Designing an antibody Fv against a HigA2-like helix-turn-helix protein

The target is a HigA2-like helix-turn-helix domain-containing protein from Cyanobacteriota: MTQEPVFEESSGNVFADLGLEDASELFMRGKIGIQVLRLLSQRNLKQREISELLGIPQPEVSHLMKGEFQRFSEGKLLIFLKRLDTEINLHLRPRHASGQSAETVISL

The starting antibody Fv is: VH: QVQLVQSGAEVKKPGASVKVSCKAFGYTFTSYVMHWVRQAPGQGLEWVGWIDPGSGSTNYAQKFQGRVTMTRDTSISTAYMELSRLRSDDTAVYYCARGGQGILAMDIWGQGTMVTVSS VL: DIQMTQSPSSVSASVGDRVTIACRASESISFFLNWYQQRPGKAPQLLIYAADKLFSGVPSRFSGSGSGTDFTLTINSLQPEDFATYYCQQANDELLTFGGGTKLEIK

Folding the sequences together gives this model.
Amino acid sequence: MTQEPVFEESSGNVFADLGLEDASELFMRGKIGIQVLRLLSQRNLKQREISELLGIPQPEVSHLMKGEFQRFSEGKLLIFLKRLDTEINLHLRPRHASGQSAETVISL
Amino acid sequence: QVQLVQSGAEVKKPGASVKVSCKAFGYTFTSYVMHWVRQAPGQGLEWVGWIDPGSGSTNYAQKFQGRVTMTRDTSISTAYMELSRLRSDDTAVYYCARGGQGILAMDIWGQGTMVTVSS
Amino acid sequence: DIQMTQSPSSVSASVGDRVTIACRASESISFFLNWYQQRPGKAPQLLIYAADKLFSGVPSRFSGSGSGTDFTLTINSLQPEDFATYYCQQANDELLTFGGGTKLEIK
């Protein structure tokens, strides 16, 4: 698996650092959460093993595996991706003066 | 029991507006976005937009931008979709649907509200 | 907008048959694709999310596969209650879009 660094300005709330609106932030959190769930499913881990890998209690693992991503901050979901050894690529374009939105892409 | 209950059928003339309601039961209303999807008679599904009931933030399909307004009243766990400047091709069943699986999928659907626009 | 094309537009099959429905995206949507079932006169119901994840309570005879632009819904051992229209829907872009639907009819 190839690891390529992409733009990273700060730690903490990466969505706030990117200036995303609430709706876009919520959508991106959903995409990150689904990616975490997919990668975990590929590893065939028991909940205790997931708890150790992600550094969260088993009750929280249960919520995560049910797709309840609203219980986790954006930064926490990104940390989960890093613990799953995932390449993160961000593709940014300027917010348009004439009709195009900024785009953010997360890929493996 | 998790369910979404929508307001009754509406008949409107071209140029009018319609406001459809969607009341949520059995879950924390502000924890999930609410999608709106319409289906013209004999046709497929068409996404209209969503609202985040917690913040009130909205996201609309480009086709409806400027004509649709989504709102909510958190005190009664109810979402609303208002469509203005109606035309005959707005005749459809309008569904509300809860955004599950990280808002990306529509896991609970209302029963639908038929809106008929005729001159 | 990302356009979703379903094929076939309709299919006739018998109980017990294996049925495969295709969905193609106009650009890569990774695995952010969902499948819905809509029985006549009823609201749609979620079947599969994230391309291949079976939603809670959905029978195991349903499965999904694919990534990128080409996706497939498969029903193994078709049952009478599976008469419905099936829709794919992408969630890669925040402007969500549905496919045109595939109507499954019994012979």
């Amino acid at each position: 698996m190839t690891q390529e660094p992409v733009f990273e300005e700060s730690s903490g709330n990466v969505f706030a650092d990117l200036g995303l609106e609430d709706a876009s932030e919520l959508f991106m959190r959903g995409k990150i959460g689904i990616q975490v769930l997919r990668l975990l499913s590929q590893r065939n881990l028991k909940q205790r093993e997931i708890s150790e890998l992600l550094g969260i209690p088993q009750p929280e693992v249960s919520h995560l595996m049910k797709g309840e991503f609203q219980r986790f901050s954006e930064g926490k979901l990104l940390i989960f991706l890093k613990r799953l050894d995932t390449e993160i690529n961000l593709h940014l374009r300027p917010r348009h003066a004439s009709g195009q939105s900024a785009e953010t892409v997360i890929s493996l | 029991q998790v369910q979404l209950v929508q307001s009754g059928a509406e008949v409107k003339k071209p140029g009018a507006s319609v406001k459809v309601s969607c009341k949520a039961f059995g879950y924390t209303f502000t924890s999930y976005v609410m999608h709106w999807v319409r289906q013209a008679p004999g046709q497929g599904l068409e996404w209209v937009g969503w609202i985040d009931p917690g913040s009130g933030s909205t996201n609309y399909a480009q086709k409806f931008q400027g004509r649709v307004t989504m709102t909510r009243d958190t005190s009664i766990s109810t979402a609303y979709m208002e469509l203005s400047r109606l035309r005959s091709d707005d005749t459809a069943v309008y569904y509300c649907a809860r955004g599950g699986q990280g808002i990306l999928a529509m896991d609970i659907w209302g029963q639908g509200t038929m809106v008929t626009v005729s001159s | 907008d990302i356009q979703m094309t379903q094929s076939p537009s309709s299919v006739s099959a018998s109980v017990g048959d294996r049925v495969t429905i295709a969905c193609r995206a106009s650009e890569s949507i990774s695995f952010f694709l969902n499948w819905y079932q809509q029985r006549p006169g009823k609201a749609p119901q979620l079947l599969i999310y994230a391309a291949d994840k079976l939603f809670s309570g959905v029978p195991s005879r349903f499965s999904g596969s694919g990534s990128g632009t080409d996706f497939t819904l498969t029903i193994n051992s078709l049952q009478p209650e599976d008469f419905a229209t099936y829709y794919c829907q992408q969630a890669n872009d925040e402007l969500l879009t549905f496919g045109g639907g595939t109507k499954l009819e019994i012979k």

The prefixes H: and L: mark the binder's heavy and light chains, target residues carry no prefix, and numbering is sequential along each chain. Every structure and outcome here comes from computational prediction, not measurement.

The site is largely helical. In the starting design, H:Leu104 lies against target Phe27, Gly30, Lys31 and Ile34. H:Trp50 covers Ala23 and Phe27, while L:Phe31, L:Phe32 and L:Tyr49 gather around Ile34. Each variant is made from, and compared with, the best design so far, called the parent sequence.

1. What follows from changing H:Ser57 to Gly, H:Gln101 to Asn, H:Ile103 to Gly and L:Ala91 to Thr? Predicted binding is about the same, and the parent sequence stays. In CDR-H3, H:Asn101 settles against Ile34 and Phe69, which glutamine only grazed, while H:Gly103 gives up packing on Leu26 and Phe27. Gain and loss may cancel.

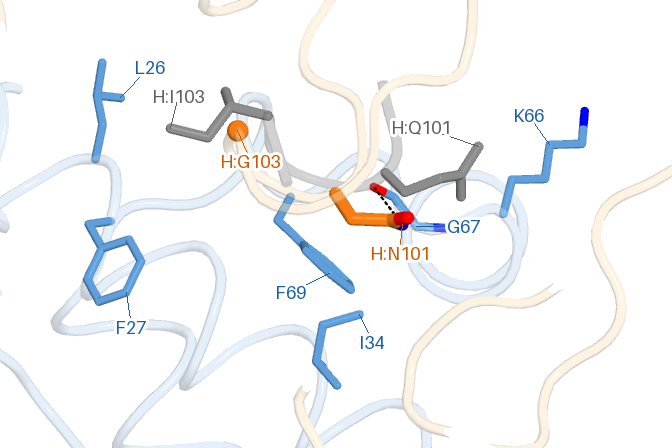
H:Gln101 to Asn and H:Ile103 to Gly, with old side chains gray, new ones orange, and target residues including Leu26, Phe27, Ile34 and Phe69 blue. Throughout, dashed lines are the polar contacts of just the one model drawn; the text counts only contacts that most of the models share.

2. How does the design fare with H:Gly102 to His, L:Phe31 to His, L:Phe32 to Glu and L:Glu94 to Phe? It is far less likely to bind, by the model, and is dropped. No reliable pose emerges. Replacing both CDR-L1 phenylalanines with polar residues plausibly strips hydrophobic cover from Ile34, but no single substitution can be blamed.

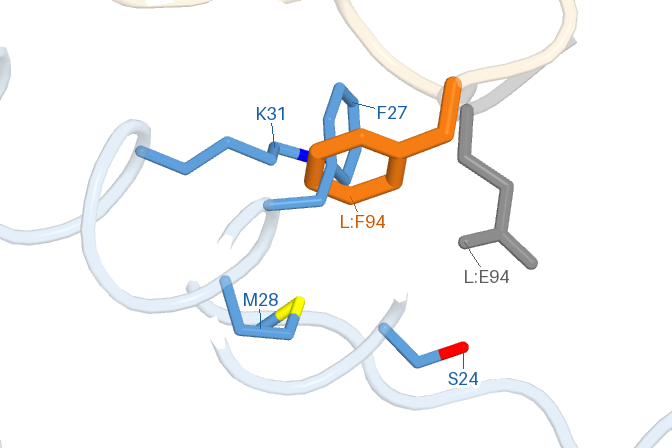
L:Glu94 to Phe near Ser24 and Phe27, with the variant laid onto the earlier pose.

3. What about L:Phe55 to His and L:Asn92 to Asp? The variant is level by the score and is not kept. In CDR-L3, L:Asp92 retains the backbone hydrogen bond to Lys31 and turns the side-chain bond into a salt bridge, whose benefit may be spent on desolvating the charges. Neither residue at L:55 makes lasting contact.

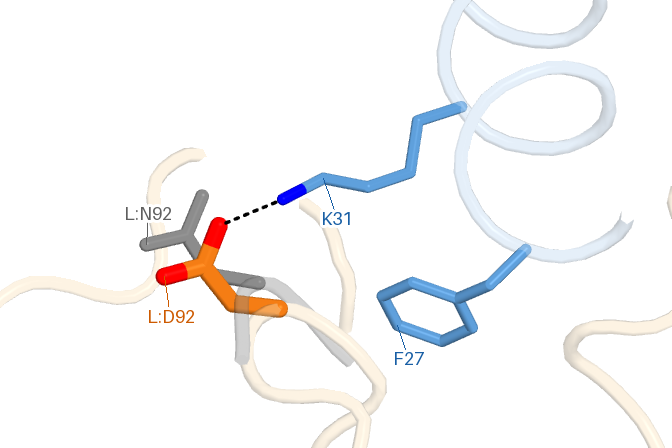
L:Asn92 to Asp beside Phe27 and Lys31.

4. What do H:Gly102 to Tyr and L:Phe31 to Trp do together? Predicted binding is weaker, so the parent sequence stands. H:Gly102 lies close to Gly30, Gly67 and Phe69, where a ring may not fit, although the variant's pose is too uncertain to confirm this.

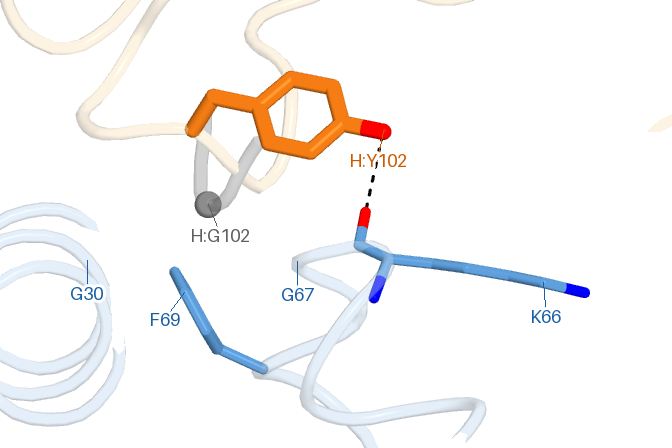
H:Gly102 to Tyr with Gly30, Lys66, Gly67 and Phe69.

5. In CDR-H1, what is the effect of H:Ser31 to Thr and H:Tyr32 to Ile? The variant is about as likely to bind, by the model, and is set aside. Both positions lose a faint touch on Gln70, suggesting that they contribute little here. H:Trp50 also leaves Phe27, and L:Phe32 leaves Ile34, without evident cost.

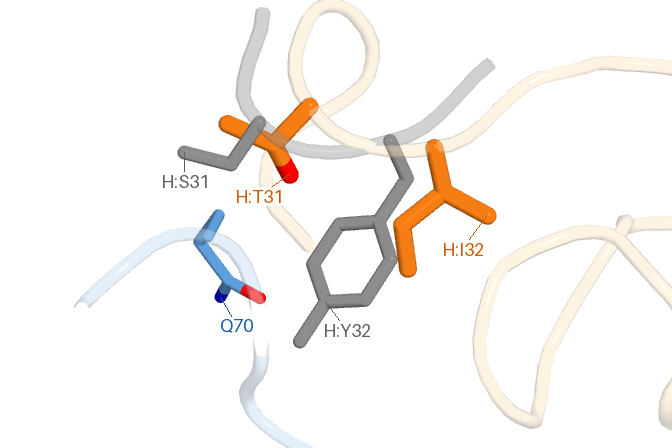
H:Ser31 to Thr and H:Tyr32 to Ile near Gln70.

6. How do L:Tyr49 to Phe, in the framework, and L:Glu94 to Asp compare with the parent sequence? Predicted binding hardly moves, and neither is retained. The ring at L:49 trades Ile34 for Leu37 and Gly67. L:Asp94 loses the hydrogen bond to Ser24 and sits near the like-charged target Glu103, perhaps offset by a new bond from L:Lys53 to Ser41.

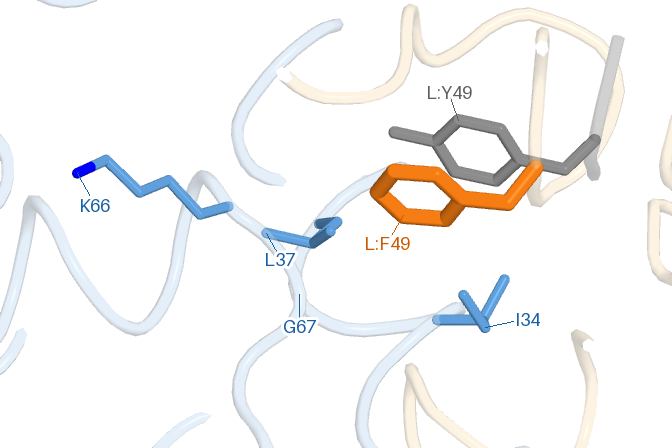
L:Tyr49 to Phe among Ile34, Leu37, Lys66 and Gly67.

7. What happens with H:Leu104 to Tyr and L:Tyr49 to Ile? The variant is expected to be a much weaker binder and is discarded. It has no dependable pose. Leucine fits against the helix at Gly30, between Phe27 and Ile34, where tyrosine may be too large; removing the L:49 ring from Ile34 could also matter.

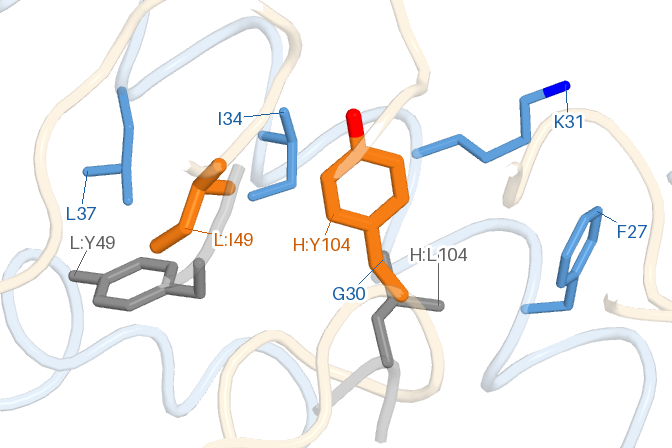
H:Leu104 to Tyr and L:Tyr49 to Ile with Phe27, Gly30, Lys31 and Ile34.

8. What comes of replacing two acids, H:Asp52 to Val and L:Glu94 to Val? The score is essentially unchanged, as is the parent sequence. In CDR-H2, H:Val52 adds Ala23 to its Leu26 contact, whereas L:Val94 loses the Ser24 bond and most contact with Phe27. New hydrogen bonds, from H:Ser55 to the Glu21 backbone and L:Lys53 to Ser41, may help balance the exchange.

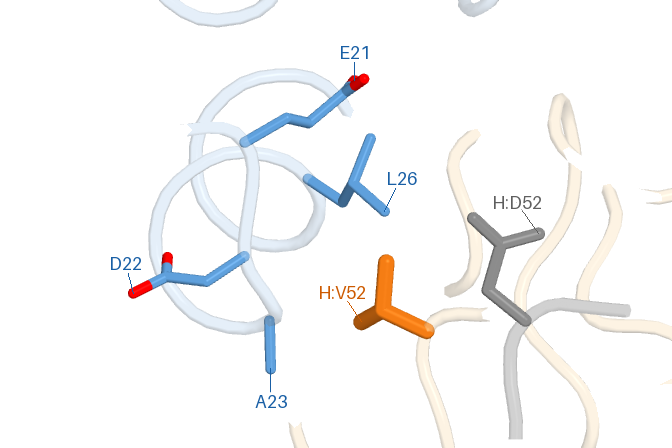
H:Asp52 to Val beside Glu21, Asp22, Ala23 and Leu26.

9. Where do H:Gln101 to Met, L:Phe32 to Trp, L:Asp52 to Ala and L:Lys53 to Leu lead? Predicted binding is stronger, and this becomes the parent sequence. Glancing polar residues give way to H:Met101 against Ile34 and Gly67, and L:Leu53 against Leu37 and Arg38. L:Trp32 keeps Lys31 and Ile34, while L:Ala52 stays clear of the target. Together, the added hydrophobic contacts seem to outweigh losses that include the L:Asn92 side-chain bond to Lys31.

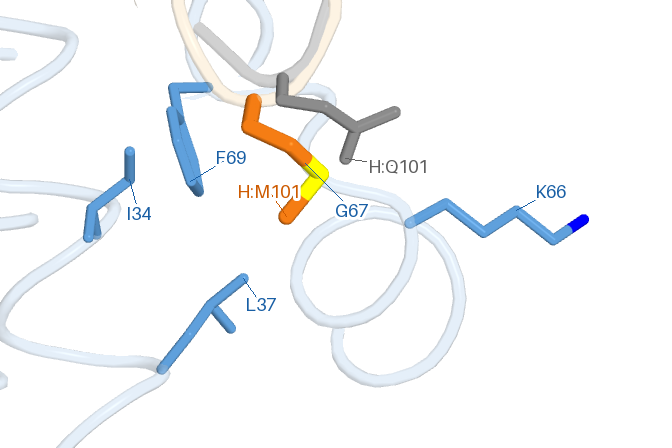
H:Gln101 to Met with Ile34, Leu37, Gly67 and Phe69.

10. What results from H:Ser31 to Asp and H:Asp52 to Tyr? The variant is superior by the score, and both are carried forward. H:Tyr52 spreads across Asp22, Ala23 and Leu26, where aspartate reached only Leu26. H:Asp31 and its neighbor H:Tyr32 now rest on Gln70. Broader coverage at either spot could explain the gain, despite lost contacts from H:Trp50 to Leu26 and H:Met101 to Gly67.

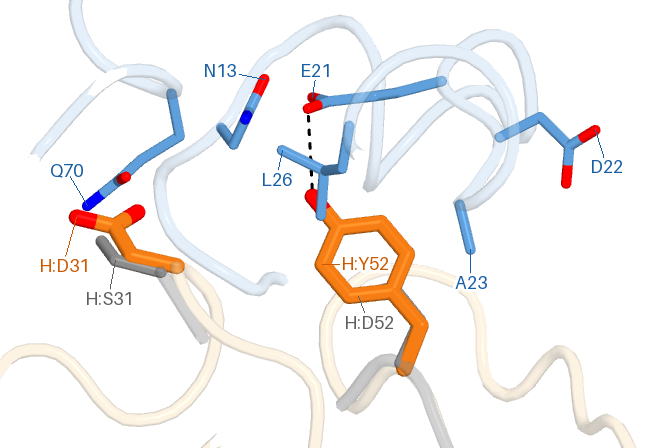
H:Asp52 to Tyr and H:Ser31 to Asp near Asp22, Ala23, Leu26 and Gln70, with the old binder laid onto the new pose.

11. How does the design respond to H:Tyr52 to Arg and L:Trp32 to Ser? Predicted binding is far weaker, and both are rejected. Neither new residue holds the target, the pose shifts, and H:Met101 and H:Leu104 come away from Ile34. The two rings may brace opposite sides of the interface, keeping CDR-H3 seated.

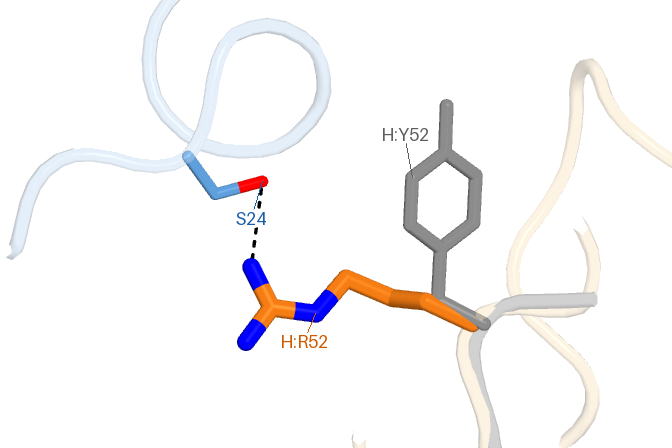
H:Tyr52 to Arg with Ser24, the old binder laid onto the new pose.

12. What of H:Ser55 to Tyr, H:Ser57 to Ala, L:Trp32 to Leu and L:Leu95 to Tyr? This variant is less likely to bind, by the model, and is not adopted. L:Leu32 holds Lys31 but loses Ile34, and the new tyrosines add almost no contact. In a shifted pose, H:Tyr52 leaves Asp22. New polar links, including a salt bridge from H:Asp31 to Arg71, apparently cannot replace the lost packing.

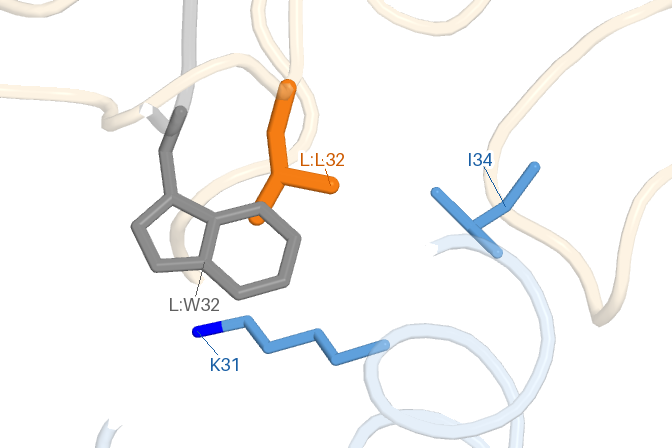
L:Trp32 to Leu beside Lys31 and Ile34.

13. What happens when H:Ile103 to Gly is paired with L:Leu96 to Phe? The variant is expected to be a stronger binder and becomes the parent sequence. Glycine surrenders packing on Leu26 and Phe27, but L:Phe96, H:Val33 and H:Trp50 all close on Phe27. Since the same glycine brings no net gain in variant 1, it may help by making room for this cluster.

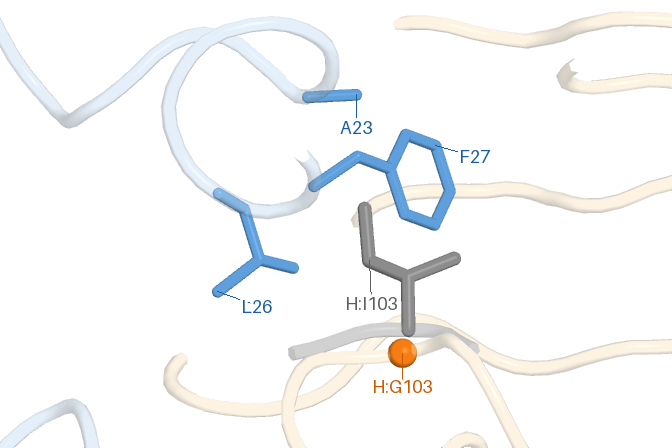
H:Ile103 to Gly with Ala23, Leu26 and Phe27.

14. How do L:Phe31 to Trp and L:Glu94 to Met fare? Predicted binding is similar, so the parent sequence remains. L:Trp31 adds Gln35 to its Arg38 contact, while L:Met94 keeps Phe27 but loses the Ser24 bond. Tolerance of this tryptophan points to H:Tyr102 as the likelier problem in variant 4.

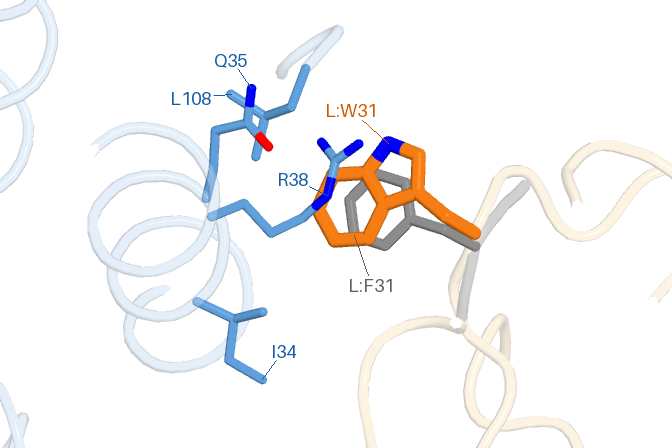
L:Phe31 to Trp near Ile34, Gln35 and Arg38.

15. What is the effect of H:Tyr32 to Ile with H:Gly103 to Trp? The variant is inferior by the score and is dropped. H:Trp103 reaches widely, touching Leu26, Phe27, Arg29, Gly30, Phe69 and Gln70, while H:Ile32 loses tyrosine's hydrogen bond to Gln70. The extra contact does not explain the decline; crowding or the missing bond might.

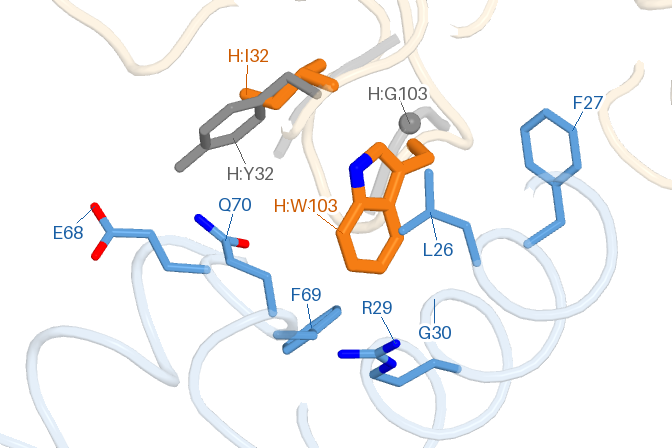
H:Gly103 to Trp and H:Tyr32 to Ile with Leu26, Phe27, Phe69 and Gln70.

16. What follows from H:Asp31 to Thr, H:Gly103 to Val, L:Trp32 to Asn and L:Ala50 to Glu? By the model, binding is far less likely, and none is kept. L:Glu50 gains packing, a salt bridge with Arg38 and a hydrogen bond to Gln35. However, L:Asn32 loses Ile34, H:Val33 loses Phe27, L:Leu53 loses Arg38, and H:Thr31 only brushes Gln70. Polar gains again seem a poor exchange for established packing.

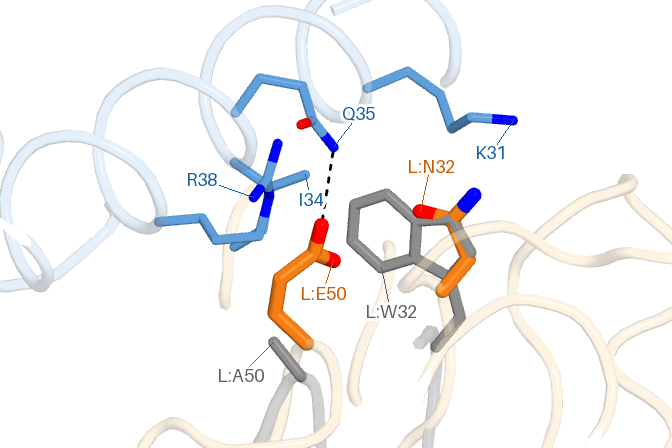
L:Ala50 to Glu and L:Trp32 to Asn with Lys31, Ile34, Gln35 and Arg38.

17. What comes of H:Gly54 to Asp and H:Gly102 to Pro? Predicted binding is weaker, leaving the parent sequence in place. H:Asp54 makes no lasting contact, while H:Pro102 presses on Leu26, Phe69 and Gln70. These contacts do not account for the result; either loop may need glycine's backbone freedom.

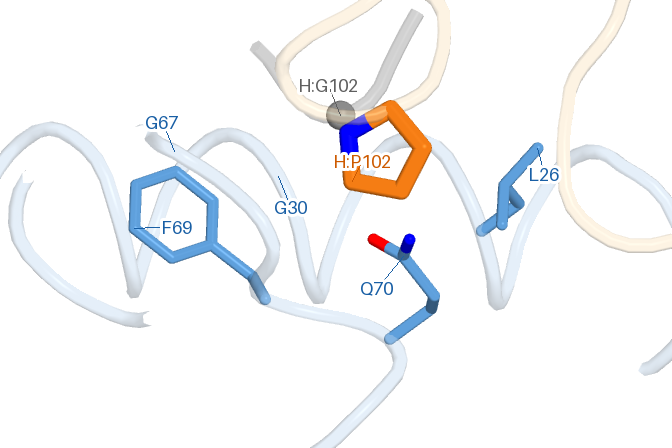
H:Gly102 to Pro among Leu26, Gly30, Phe69 and Gln70.

18. What do H:Leu104 to Ser and L:Leu53 to Trp produce? The variant is far inferior by the score and is discarded. H:Ser104 merely grazes Ile34, abandoning Phe27, Gly30 and Lys31, and L:Tyr49 also loses Ile34. L:Trp53 adds Ser41 at the edge, probably too little to repay an emptied center.

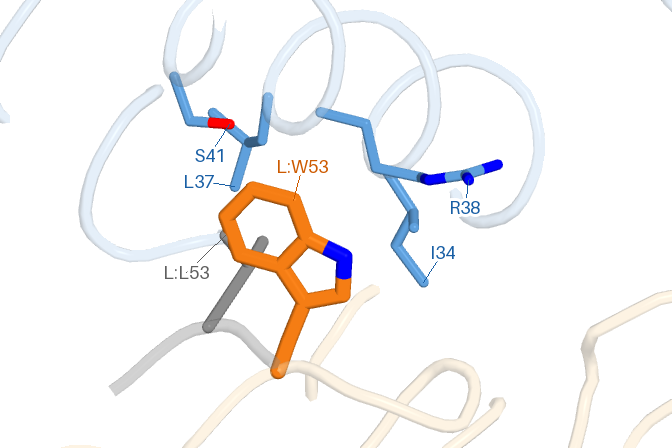
L:Leu53 to Trp near Leu37, Arg38 and Ser41.

The best design is variant 13, with a confidently modelled interface and far stronger predicted binding than the start: VH: QVQLVQSGAEVKKPGASVKVSCKAFGYTFTDYVMHWVRQAPGQGLEWVGWIYPGSGSTNYAQKFQGRVTMTRDTSISTAYMELSRLRSDDTAVYYCARGGMGGLAMDIWGQGTMVTVSS VL: DIQMTQSPSSVSASVGDRVTIACRASESISFWLNWYQQRPGKAPQLLIYAAALLFSGVPSRFSGSGSGTDFTLTINSLQPEDFATYYCQQANDELFTFGGGTKLEIK

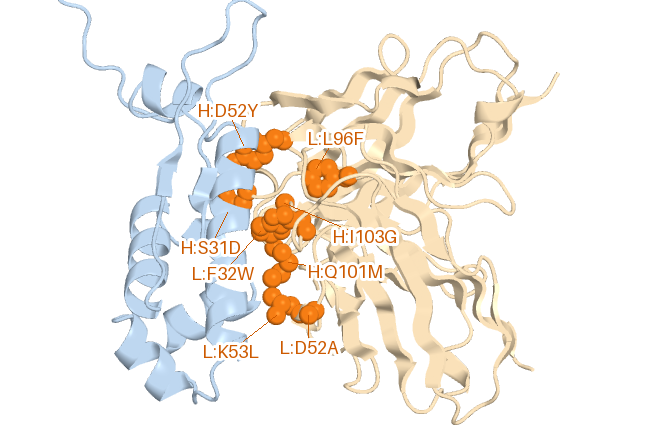
The final complex, with the target pale blue, the binder pale orange and side chains that differ from the start as orange spheres.

The predictions favor hydrophobic and aromatic cover along the target helix from Ala23 to Arg38, although substitutions always come in groups, so individual roles are inferred. At the center, they favor a medium aliphatic side chain, H:Leu104, over tyrosine or serine. Phe27 is best enclosed by H:Val33, H:Trp50 and L:Phe96, with glycine at H:103 leaving room. Large rings suit the flanks: H:Tyr52 over Asp22, Ala23 and Leu26, and L:Trp32 over Lys31 and Ile34. At the rim, nonpolar H:Met101 meets Lys66 and Gly67, L:Leu53 and L:Phe31 meet Arg38, and H:Asp31 and H:Tyr32 engage Gln70. Position L:94 is more permissive.

The predictions disfavor replacing H:Gly102, filling H:103 with a bulky ring, putting arginine at H:52, or removing the aromatic side chain at L:32. Added salt bridges accompany no predicted improvement, so the modelled advantage lies in preserving the packing around Phe27 and Ile34.